# Supplementary Note: A Minibinder Against RNA Pyrophosphohydrolase, Examined Residue by Residue

The target is an RNA pyrophosphohydrolase from Verrucomicrobiae, and the chain used here may be a single domain of it. Enzymes of this kind remove pyrophosphate from the 5′ end of RNA.

Target sequence: MASYRPNVAAIFRKPKNGRILIGQRNDFKGCWQFPQGGVDKGEDLIGALQREVEEEVGVPPNLYDIVACRTGYRYKFPKGHLKKGLWCGQEQTYFLCDYWGKKSDIKLDLHVREFATVQWIDPKEFELIWVPKFKRAVFKRVFKDFFGVKPKTRRKQKPVT

The binder is a minibinder of 63 residues.

Starting binder sequence: MRYRLVLEMIDPDGSRIEIYVRRLRNGEYQAFVTKDGNLYGIKDREPSRNRSELVRKAFAAAV

Structure prediction before any mutation:
Amino acid sequence: MASYRPNVAAIFRKPKNGRILIGQRNDFKGCWQFPQGGVDKGEDLIGALQREVEEEVGVPPNLYDIVACRTGYRYKFPKGHLKKGLWCGQEQTYFLCDYWGKKSDIKLDLHVREFATVQWIDPKEFELIWVPKFKRAVFKRVFKDFFGVKPKTRRKQKPVT
Amino acid sequence: MRYRLVLEMIDPDGSRIEIYVRRLRNGEYQAFVTKDGNLYGIKDREPSRNRSELVRKAFAAAV
């Protein structure tokens, strides 16, 4: 019986203006995501969050406050893409984190570089096409649950001459 | 100093876990946890100067 790998994701929010931190994947420049990663065996969820945040964006725990969390966000991997041979997908827990650090406190190169760059955006400006198809249902629910918004979808494409 | 709600977790079934923290005069912190409005686990946890670690441990014990 296949199961879902536990995963954690950090929604960093600037308390002043409500903008959220998103990162462009270094391995797939068309994709943007939150800092996130799998929960190791024996690791508690906030411990995993703190480790992944420090690894991916270089931010230590004293620079943010976790203020809310929601769990149960599941997605399945595309067929034939079993992670570690045991998992049919991931179950994510999203943590809303008020960020108190400076721009210079975000460091993308302290470990293996996960993000090519980061941006602070208004949640209303997030575009669903920035997310792989198999994750889009989760992102829709996350944005509705945390921000009360629906991510933008692509408008009808005009022919290019 | 009075306790303040600092973290709320909502499970898919609607269960609510809440973590309350207060700062003591000596700069240490104390926490307690509720589940669906009821005290959950041991009250009077050991104080800690590390607020983020205190919250992490309280969350891990509740989840």
């Amino acid at each position: 019986m296949a199961s879902y790998r536990p995963n954690v994701a950090a929604i960093f929010r600037k308390p002043k203006n409500g903008r959220i931190l998103i990162g462009q994947r270094n391995d797939f420049k068309g994709c943007w995501q939150f800092p996130q990663g799998g929960v190791d065996k024996g690791e508690d969820l906030i411990g995993a969050l703190q480790r992944e945040v420090e690894e991916e964006v270089g931010v230590p725990p004293n620079l943010y406050d976790i203020v809310a969390c929601r769990t149960g966000y599941r997605y399945k991997f595309p067929k034939g893409h079993l992670k570690k041979g045991l998992w049919c997908g991931q179950e994510q827990t999203y943590f809303l984190c008020d960020y108190w650090g400076k721009k210079s406190d975000i460091k993308l190169d302290l470990h293996v570089r996960e993000f090519a760059t980061v941006q602070w955006i208004d949640p209303k400006e997030f575009e669903l096409i920035w997310v792989p198809k198999f994750k889009r249902a989760v992102f829709k629910r996350v944005f509705k649950d945390f921000f009360g918004v629906k991510p933008k979808t692509r408008r009808k494409q005009k022919p290019v001459t | 100093m009075r306790y303040r709600l600092v973290l709320e977790m909502i499970d898919p079934d609607g269960s609510r876990i809440e973590i309350y923290v207060r700062r003591l005069r000596n700069g240490e912190y104390q926490a307690f946890v509720t589940k669906d409005g009821n005290l959950y686990g041991i009250k009077d946890r050991e104080p800690s100067r590390n607020r983020s670690e205190l919250v992490r441990k309280a969350f891990a014990a509740a989840v």

Every structure and outcome below is a model's computed judgement of the interface; nothing here has been measured at the bench.

## The site

The binder meets the target at a helix, around Leu45 and Ile46, and at a neighboring strand running from Asp65 to Thr71. Two binder elements do most of the work. Its first strand lies along the target strand, and its first helix covers the target's Asp44, Leu45 and Ile46. Each variant below is made from the baseline, meaning the best design so far, and is compared with it. An edit is carried forward only if the variant is predicted to be better.

## The helix face

The first variant carries Phe59Ile. In the baseline, Phe59 sits on the binder's helix and is buried against the target's Leu45, Ile46, Cys69 and Phe95. Predicted affinity for the target following Phe59Ile, with the baseline as reference, decreases greatly, and the baseline stands. The model finds no reliable placement for this variant. Isoleucine is greasy but smaller and not aromatic, so it probably fills the pocket less well.

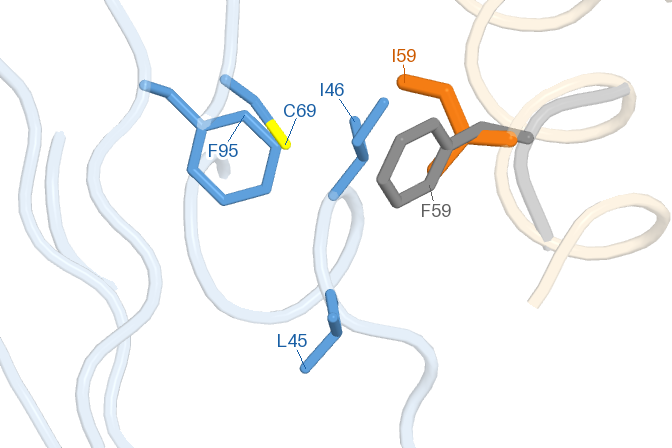
Phe59Ile laid onto the baseline's pose, with the old side chain gray, the new one orange and the target's Leu45, Ile46, Cys69 and Phe95 blue. Only one of the repeated predictions is pictured each time, with dashes for its possible hydrogen bonds; the text follows the consensus of the predictions, so the two can differ.

Next comes Arg56Glu, also on the helix. Arg56 forms a salt bridge with the target's Asp44 and rests against Ile46. Applied to the baseline, Arg56Glu is predicted to disfavor binding strongly, and it is not kept. No dependable pose emerges. The likely reason is charge: glutamate would bring a second negative group toward Asp44.

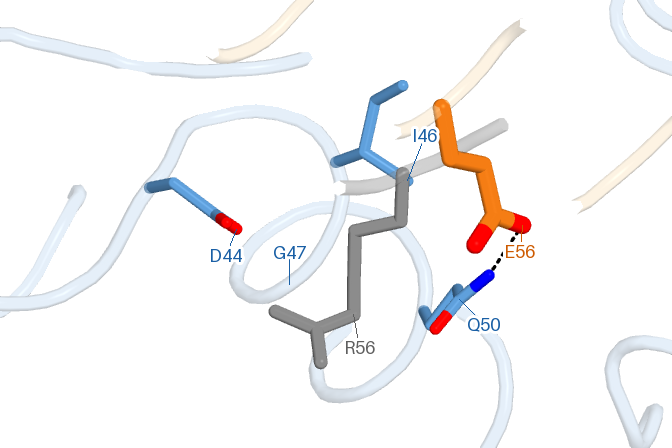
Arg56Glu, shown with the target's Asp44, Ile46, Gly47 and Gln50.

The third variant carries Ser52His. Ser52, near the start of the helix, makes only slight contact with the target's Gln50 and Pro61. The binder bearing Ser52His is predicted to perform like the baseline, which is retained. Histidine grazes Pro61, Asn62, Tyr64 and Asp65, and the backbone of the binder's Glu8 gains a hydrogen bond with the backbone of the target's Val67. The larger side chain reaches more residues, but all of them weakly, which may be why little changes.

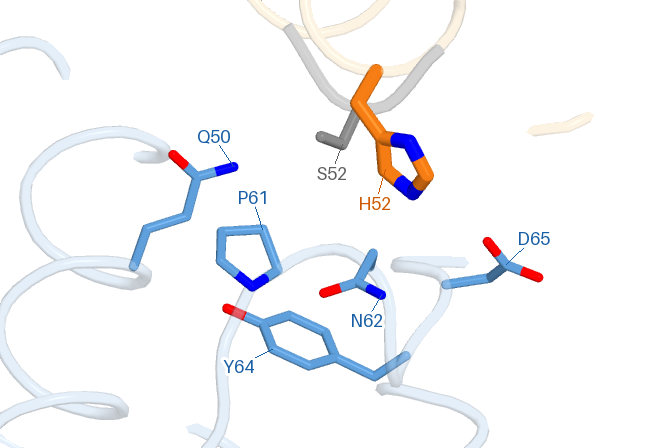
Ser52His, shown with the target's Gln50, Pro61, Asn62, Tyr64 and Asp65.

## The first strand and the chain end

Glu8Asp moves to the binder's first strand. Glu8 pairs with the target's Cys69 through a hydrogen bond between the two backbones. Predicted affinity following Glu8Asp falls far below the baseline's, so glutamate stays. The model no longer offers a trustworthy pose. The charge is unchanged and the side chain is only slightly shorter, and the contacts, which involve the backbone, do not explain so large a loss.

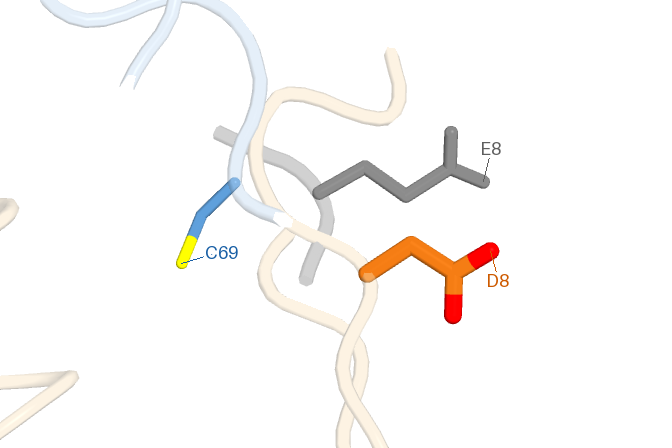
Glu8Asp, shown with the target's Cys69.

Val63Thr alters the last residue of the binder, in a loop where Val63 lightly touches the target's Leu45. Applied to the baseline, Val63Thr is predicted to be binding-neutral, and the baseline is unchanged. Threonine keeps no lasting contact with the target. Since the valine contributed so little contact, there was probably little to lose.

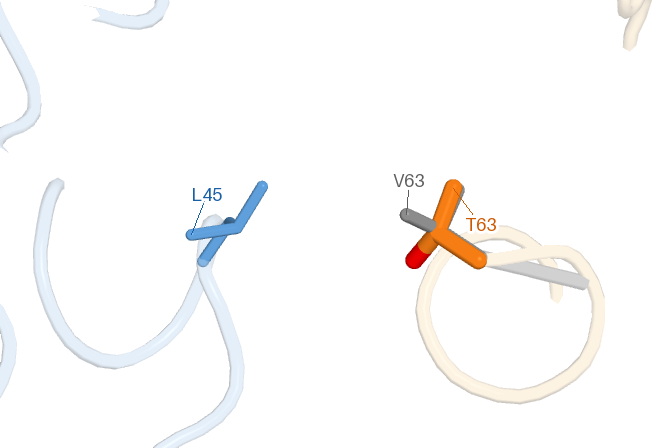
Val63Thr, shown with the target's Leu45.

## The helix and the chain end, revisited

Phe59Tyr returns to the aromatic residue held among Leu45, Ile46, Cys69 and Phe95 of the target. The binder bearing Phe59Tyr is predicted to underperform the baseline by a wide margin, and phenylalanine remains. Again no convincing pose results. Tyrosine keeps the ring but adds a polar hydroxyl, which may be poorly tolerated in such greasy surroundings.

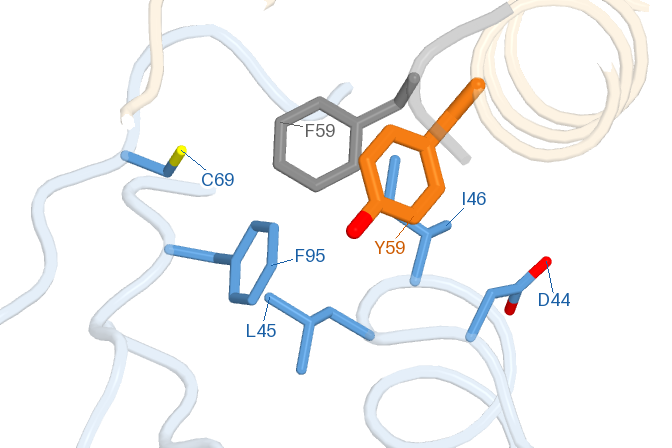
Phe59Tyr, shown with the target's Asp44, Leu45, Ile46, Cys69 and Phe95.

Arg56Ser tests the partner of Asp44 a second time, replacing a long, charged side chain that also covers Ile46. Predicted affinity following Arg56Ser decreases greatly relative to the baseline, and the edit is dropped. The binding arrangement becomes uncertain. Serine is short and uncharged, so it probably can replace neither the salt bridge nor the cover over Ile46.

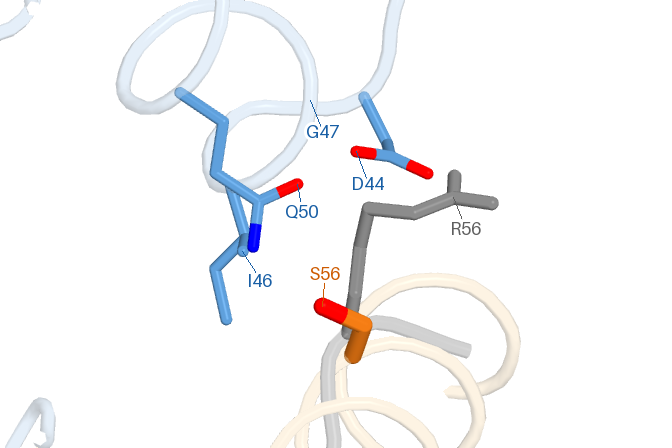
Arg56Ser, shown with the target's Asp44, Ile46, Gly47 and Gln50.

Arg56Tyr places a large aromatic residue at the same position, where arginine pairs with Asp44 and leans on Ile46. Applied to the baseline, Arg56Tyr is predicted to disfavor binding strongly, and arginine is kept. The model cannot settle on a pose. Tyrosine has bulk but no positive charge to offer Asp44, which suggests that size alone is not enough.

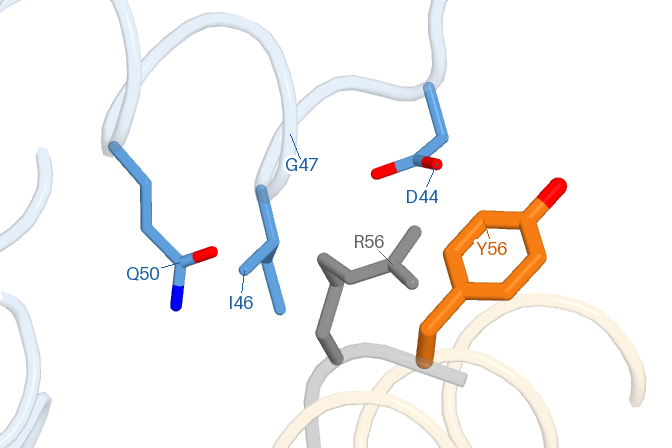
Arg56Tyr, shown with the target's Asp44, Ile46, Gly47 and Gln50.

Arg56Lys exchanges one positively charged residue for another opposite Asp44 and Ile46. The binder bearing Arg56Lys is predicted to underperform the baseline, a plain loss rather than a large one, and the baseline holds. The pose is still not reliable. Lysine keeps the charge but has a slimmer end group, so positive charge appears to help without being sufficient.

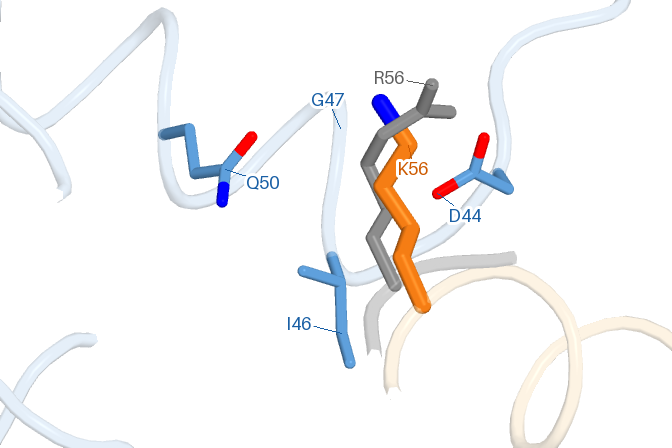
Arg56Lys, shown with the target's Asp44, Ile46, Gly47 and Gln50.

Ala60Met enlarges a small helix residue that sits against the target's Asp44. Predicted affinity following Ala60Met drops far below the baseline's, and alanine stays. No firm pose is found. Methionine is much larger and greasy, and it probably crowds a spot beside a charged residue.

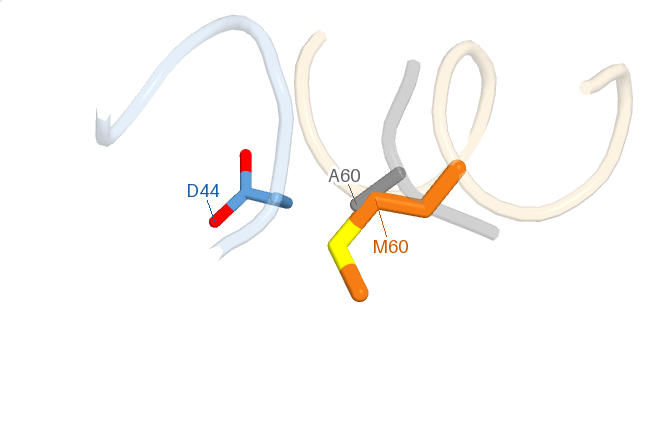
Ala60Met, shown with the target's Asp44.

Val63Ile revisits the final residue, whose valine only brushes Leu45. Applied to the baseline, Val63Ile is predicted to be binding-neutral, and the edit is not carried forward. Isoleucine makes fuller contact with Leu45, and the backbone hydrogen bond between the binder's Glu8 and the target's Val67 appears here too. Neither gain shifts the prediction, so this end of the chain seems to matter little.

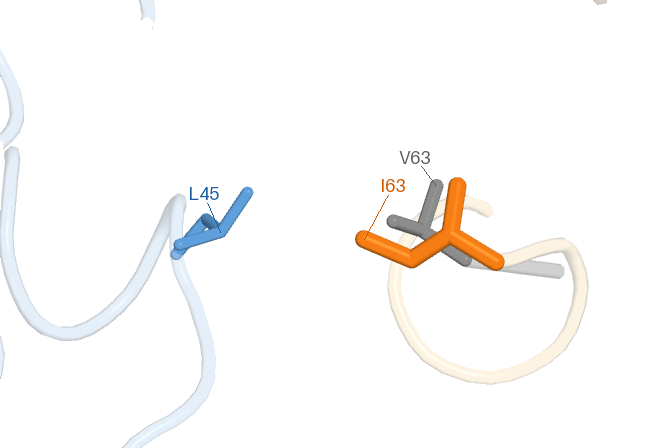
Val63Ile, shown with the target's Leu45.

## The first strand, the Asp44 contact and the loop

Leu7Trp changes a first-strand residue that lies against the target's Ile66, Val67 and Ala68. The binder bearing Leu7Trp is predicted to underperform the baseline by a wide margin, and leucine remains. The pose is lost. Tryptophan is greasy but far bulkier, and it is probably too large for the space leucine occupies.

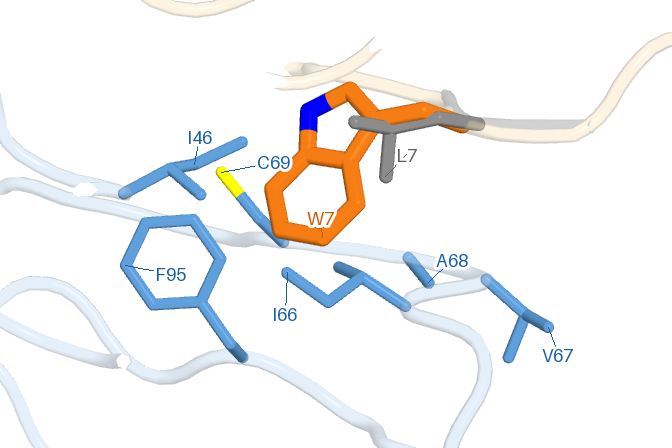
Leu7Trp laid onto the baseline's pose, shown with the target's Ile46, Ile66, Val67, Ala68, Cys69 and Phe95.

Leu7Val goes the other way at the same position, trimming the side chain that covers Ile66, Val67 and Ala68. Predicted affinity following Leu7Val decreases plainly against the baseline, which is retained. Valine still touches Ile66 but no longer Val67 or Ala68. The smaller side chain likely covers too little of the strand.

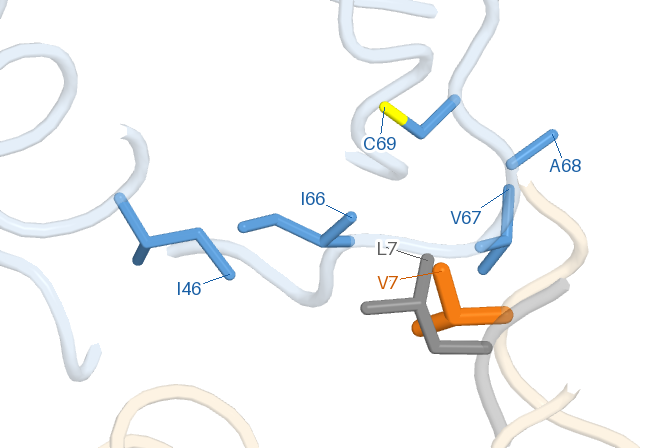
Leu7Val, shown with the target's Ile46, Ile66, Val67, Ala68 and Cys69.

Arg56Val puts a compact, greasy residue where arginine bridges to Asp44 and covers Ile46. Applied to the baseline, Arg56Val is predicted to disfavor binding strongly, and it is set aside. No credible pose remains. Valine could suit Ile46, but it leaves Asp44 without a charged partner, the likelier cause of the loss.

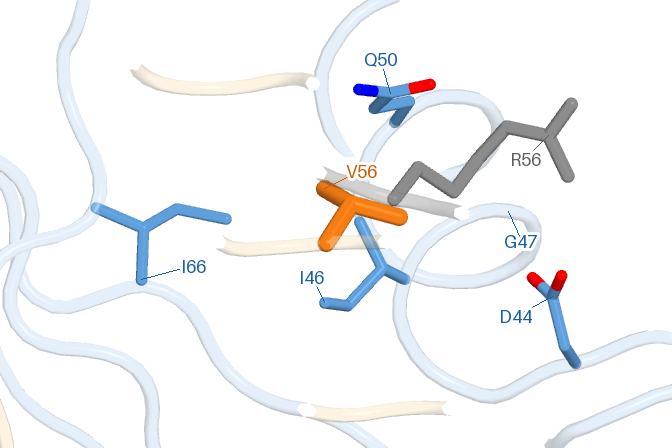
Arg56Val, shown with the target's Asp44, Ile46, Gly47, Gln50 and Ile66.

Pro12Glu lies in the loop after the first strand, where Pro12 rests on the target's Thr71. The binder bearing Pro12Glu is predicted to outperform the baseline, a plain gain, and it becomes the new baseline. Glu12 forms a salt bridge with the target's Arg74, although the like-charged Glu91 is close by. The pairing with Arg74 probably outweighs that repulsion. Glu8 also gains its backbone bond with Val67, but the same bond accompanied two neutral edits, so it is a weaker explanation.

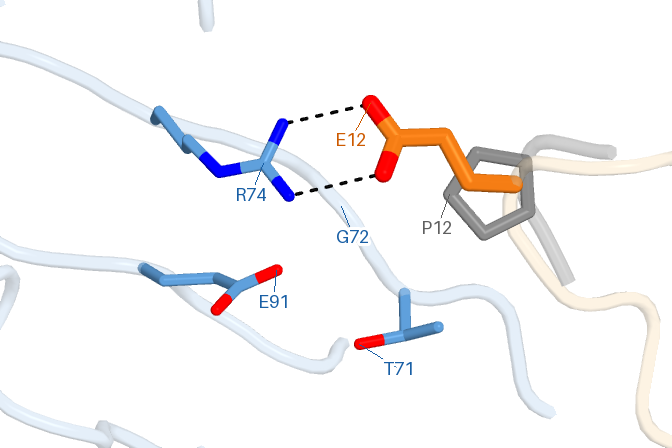
Pro12Glu, shown with the target's Thr71, Gly72, Arg74 and Glu91.

## The first strand and its surroundings

Leu7Phe is made with Glu12 in place. In this baseline, Leu7 lies against Ile66 of the target. Predicted affinity following Leu7Phe falls far below the baseline's, and leucine is kept. The model gives no secure pose. As with tryptophan, a bulky aromatic ring is probably too large here.

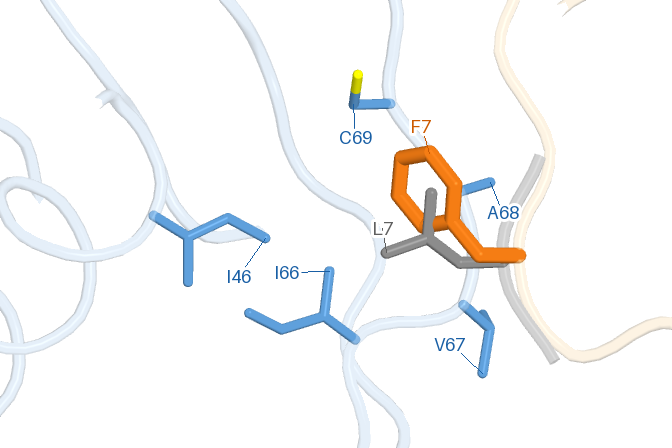
Leu7Phe, shown with the target's Ile46, Ile66, Val67, Ala68 and Cys69.

Val6Ala trims the neighboring strand residue, which makes only faint contact with Ile66 and Val67. Applied to the baseline, Val6Ala is predicted to favor binding, again a plain gain, and the baseline now carries both Glu12 and Ala6. Alanine makes the same faint contacts as valine did, so the contacts do not explain the improvement.

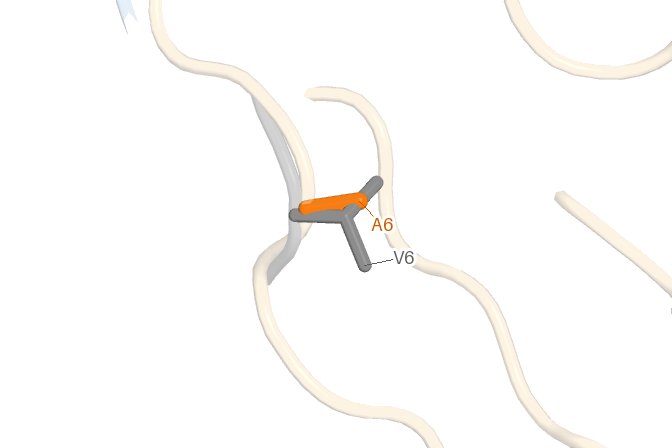
Val6Ala, where no target residue is close enough to be drawn.

Val33Pro lies on the binder's third strand, where Val33 has no steady contact with the target. The binder bearing Val33Pro is predicted to underperform the baseline by a wide margin, and valine stays. Proline touches nothing on the target either, while Leu7 gains contact with Ala68. The harm is probably internal, since proline fits poorly within strands.

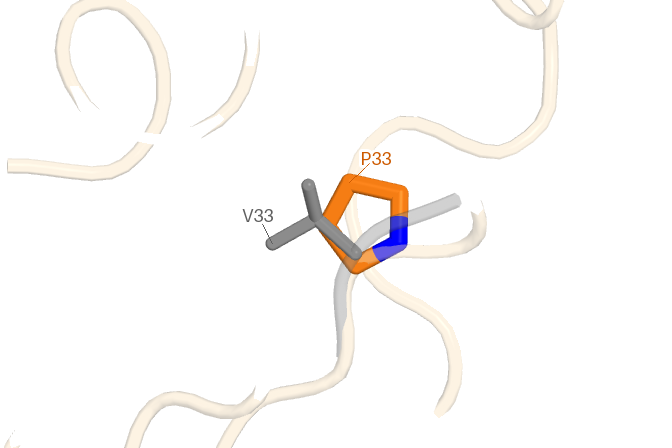
Val33Pro, where no target residue is close enough to be drawn.

Leu7Val is tried once more, now on the baseline with Glu12 and Ala6, where Leu7 covers Ile66 and Val67. Predicted affinity following Leu7Val decreases greatly this time, and the baseline stands. The pose becomes unreliable, whereas the earlier valine variant kept some contact with Ile66. The smaller side chain again seems inadequate.

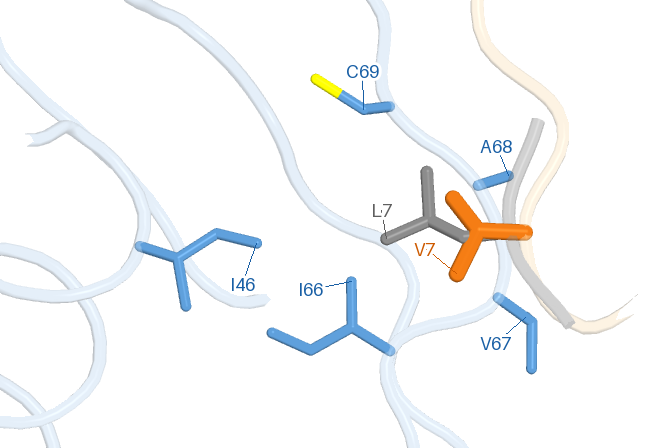
Leu7Val laid onto the baseline's pose, shown with the target's Ile46, Ile66, Val67, Ala68 and Cys69.

## The final design

The best design is the starting binder with Pro12Glu + Val6Ala, predicted to be far better than the start.

Final binder sequence: MRYRLALEMIDEDGSRIEIYVRRLRNGEYQAFVTKDGNLYGIKDREPSRNRSELVRKAFAAAV

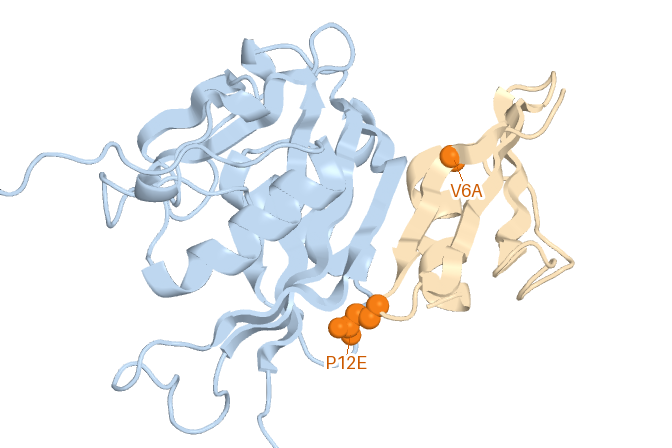
The whole final complex, with the target pale blue, the binder pale orange and the side chains that differ from the start as orange spheres.

## What this target wants from a binder

The predictions favor an arginine at position 56, facing the target's Asp44 and Ile46. Lysine costs least among the replacements tried, while uncharged or negative residues cost more. They favor phenylalanine at 59, among Leu45, Ile46, Cys69 and Phe95, over a smaller aliphatic residue or a ring bearing a hydroxyl. Position 7 calls for leucine against Ile66 and Val67, since valine and the large aromatics all lose. Position 60, beside Asp44, appears to want a small residue, though only methionine was tried.

In the loop, a negative residue at 12 is favored for its reach to Arg74, despite Glu91 nearby. Alanine at 6 and glutamate at 8 are also favored, for reasons the contacts leave open. Positions 52 and 63 tolerate the changes tried. Proline is best avoided at 33, within a strand that never touches the target.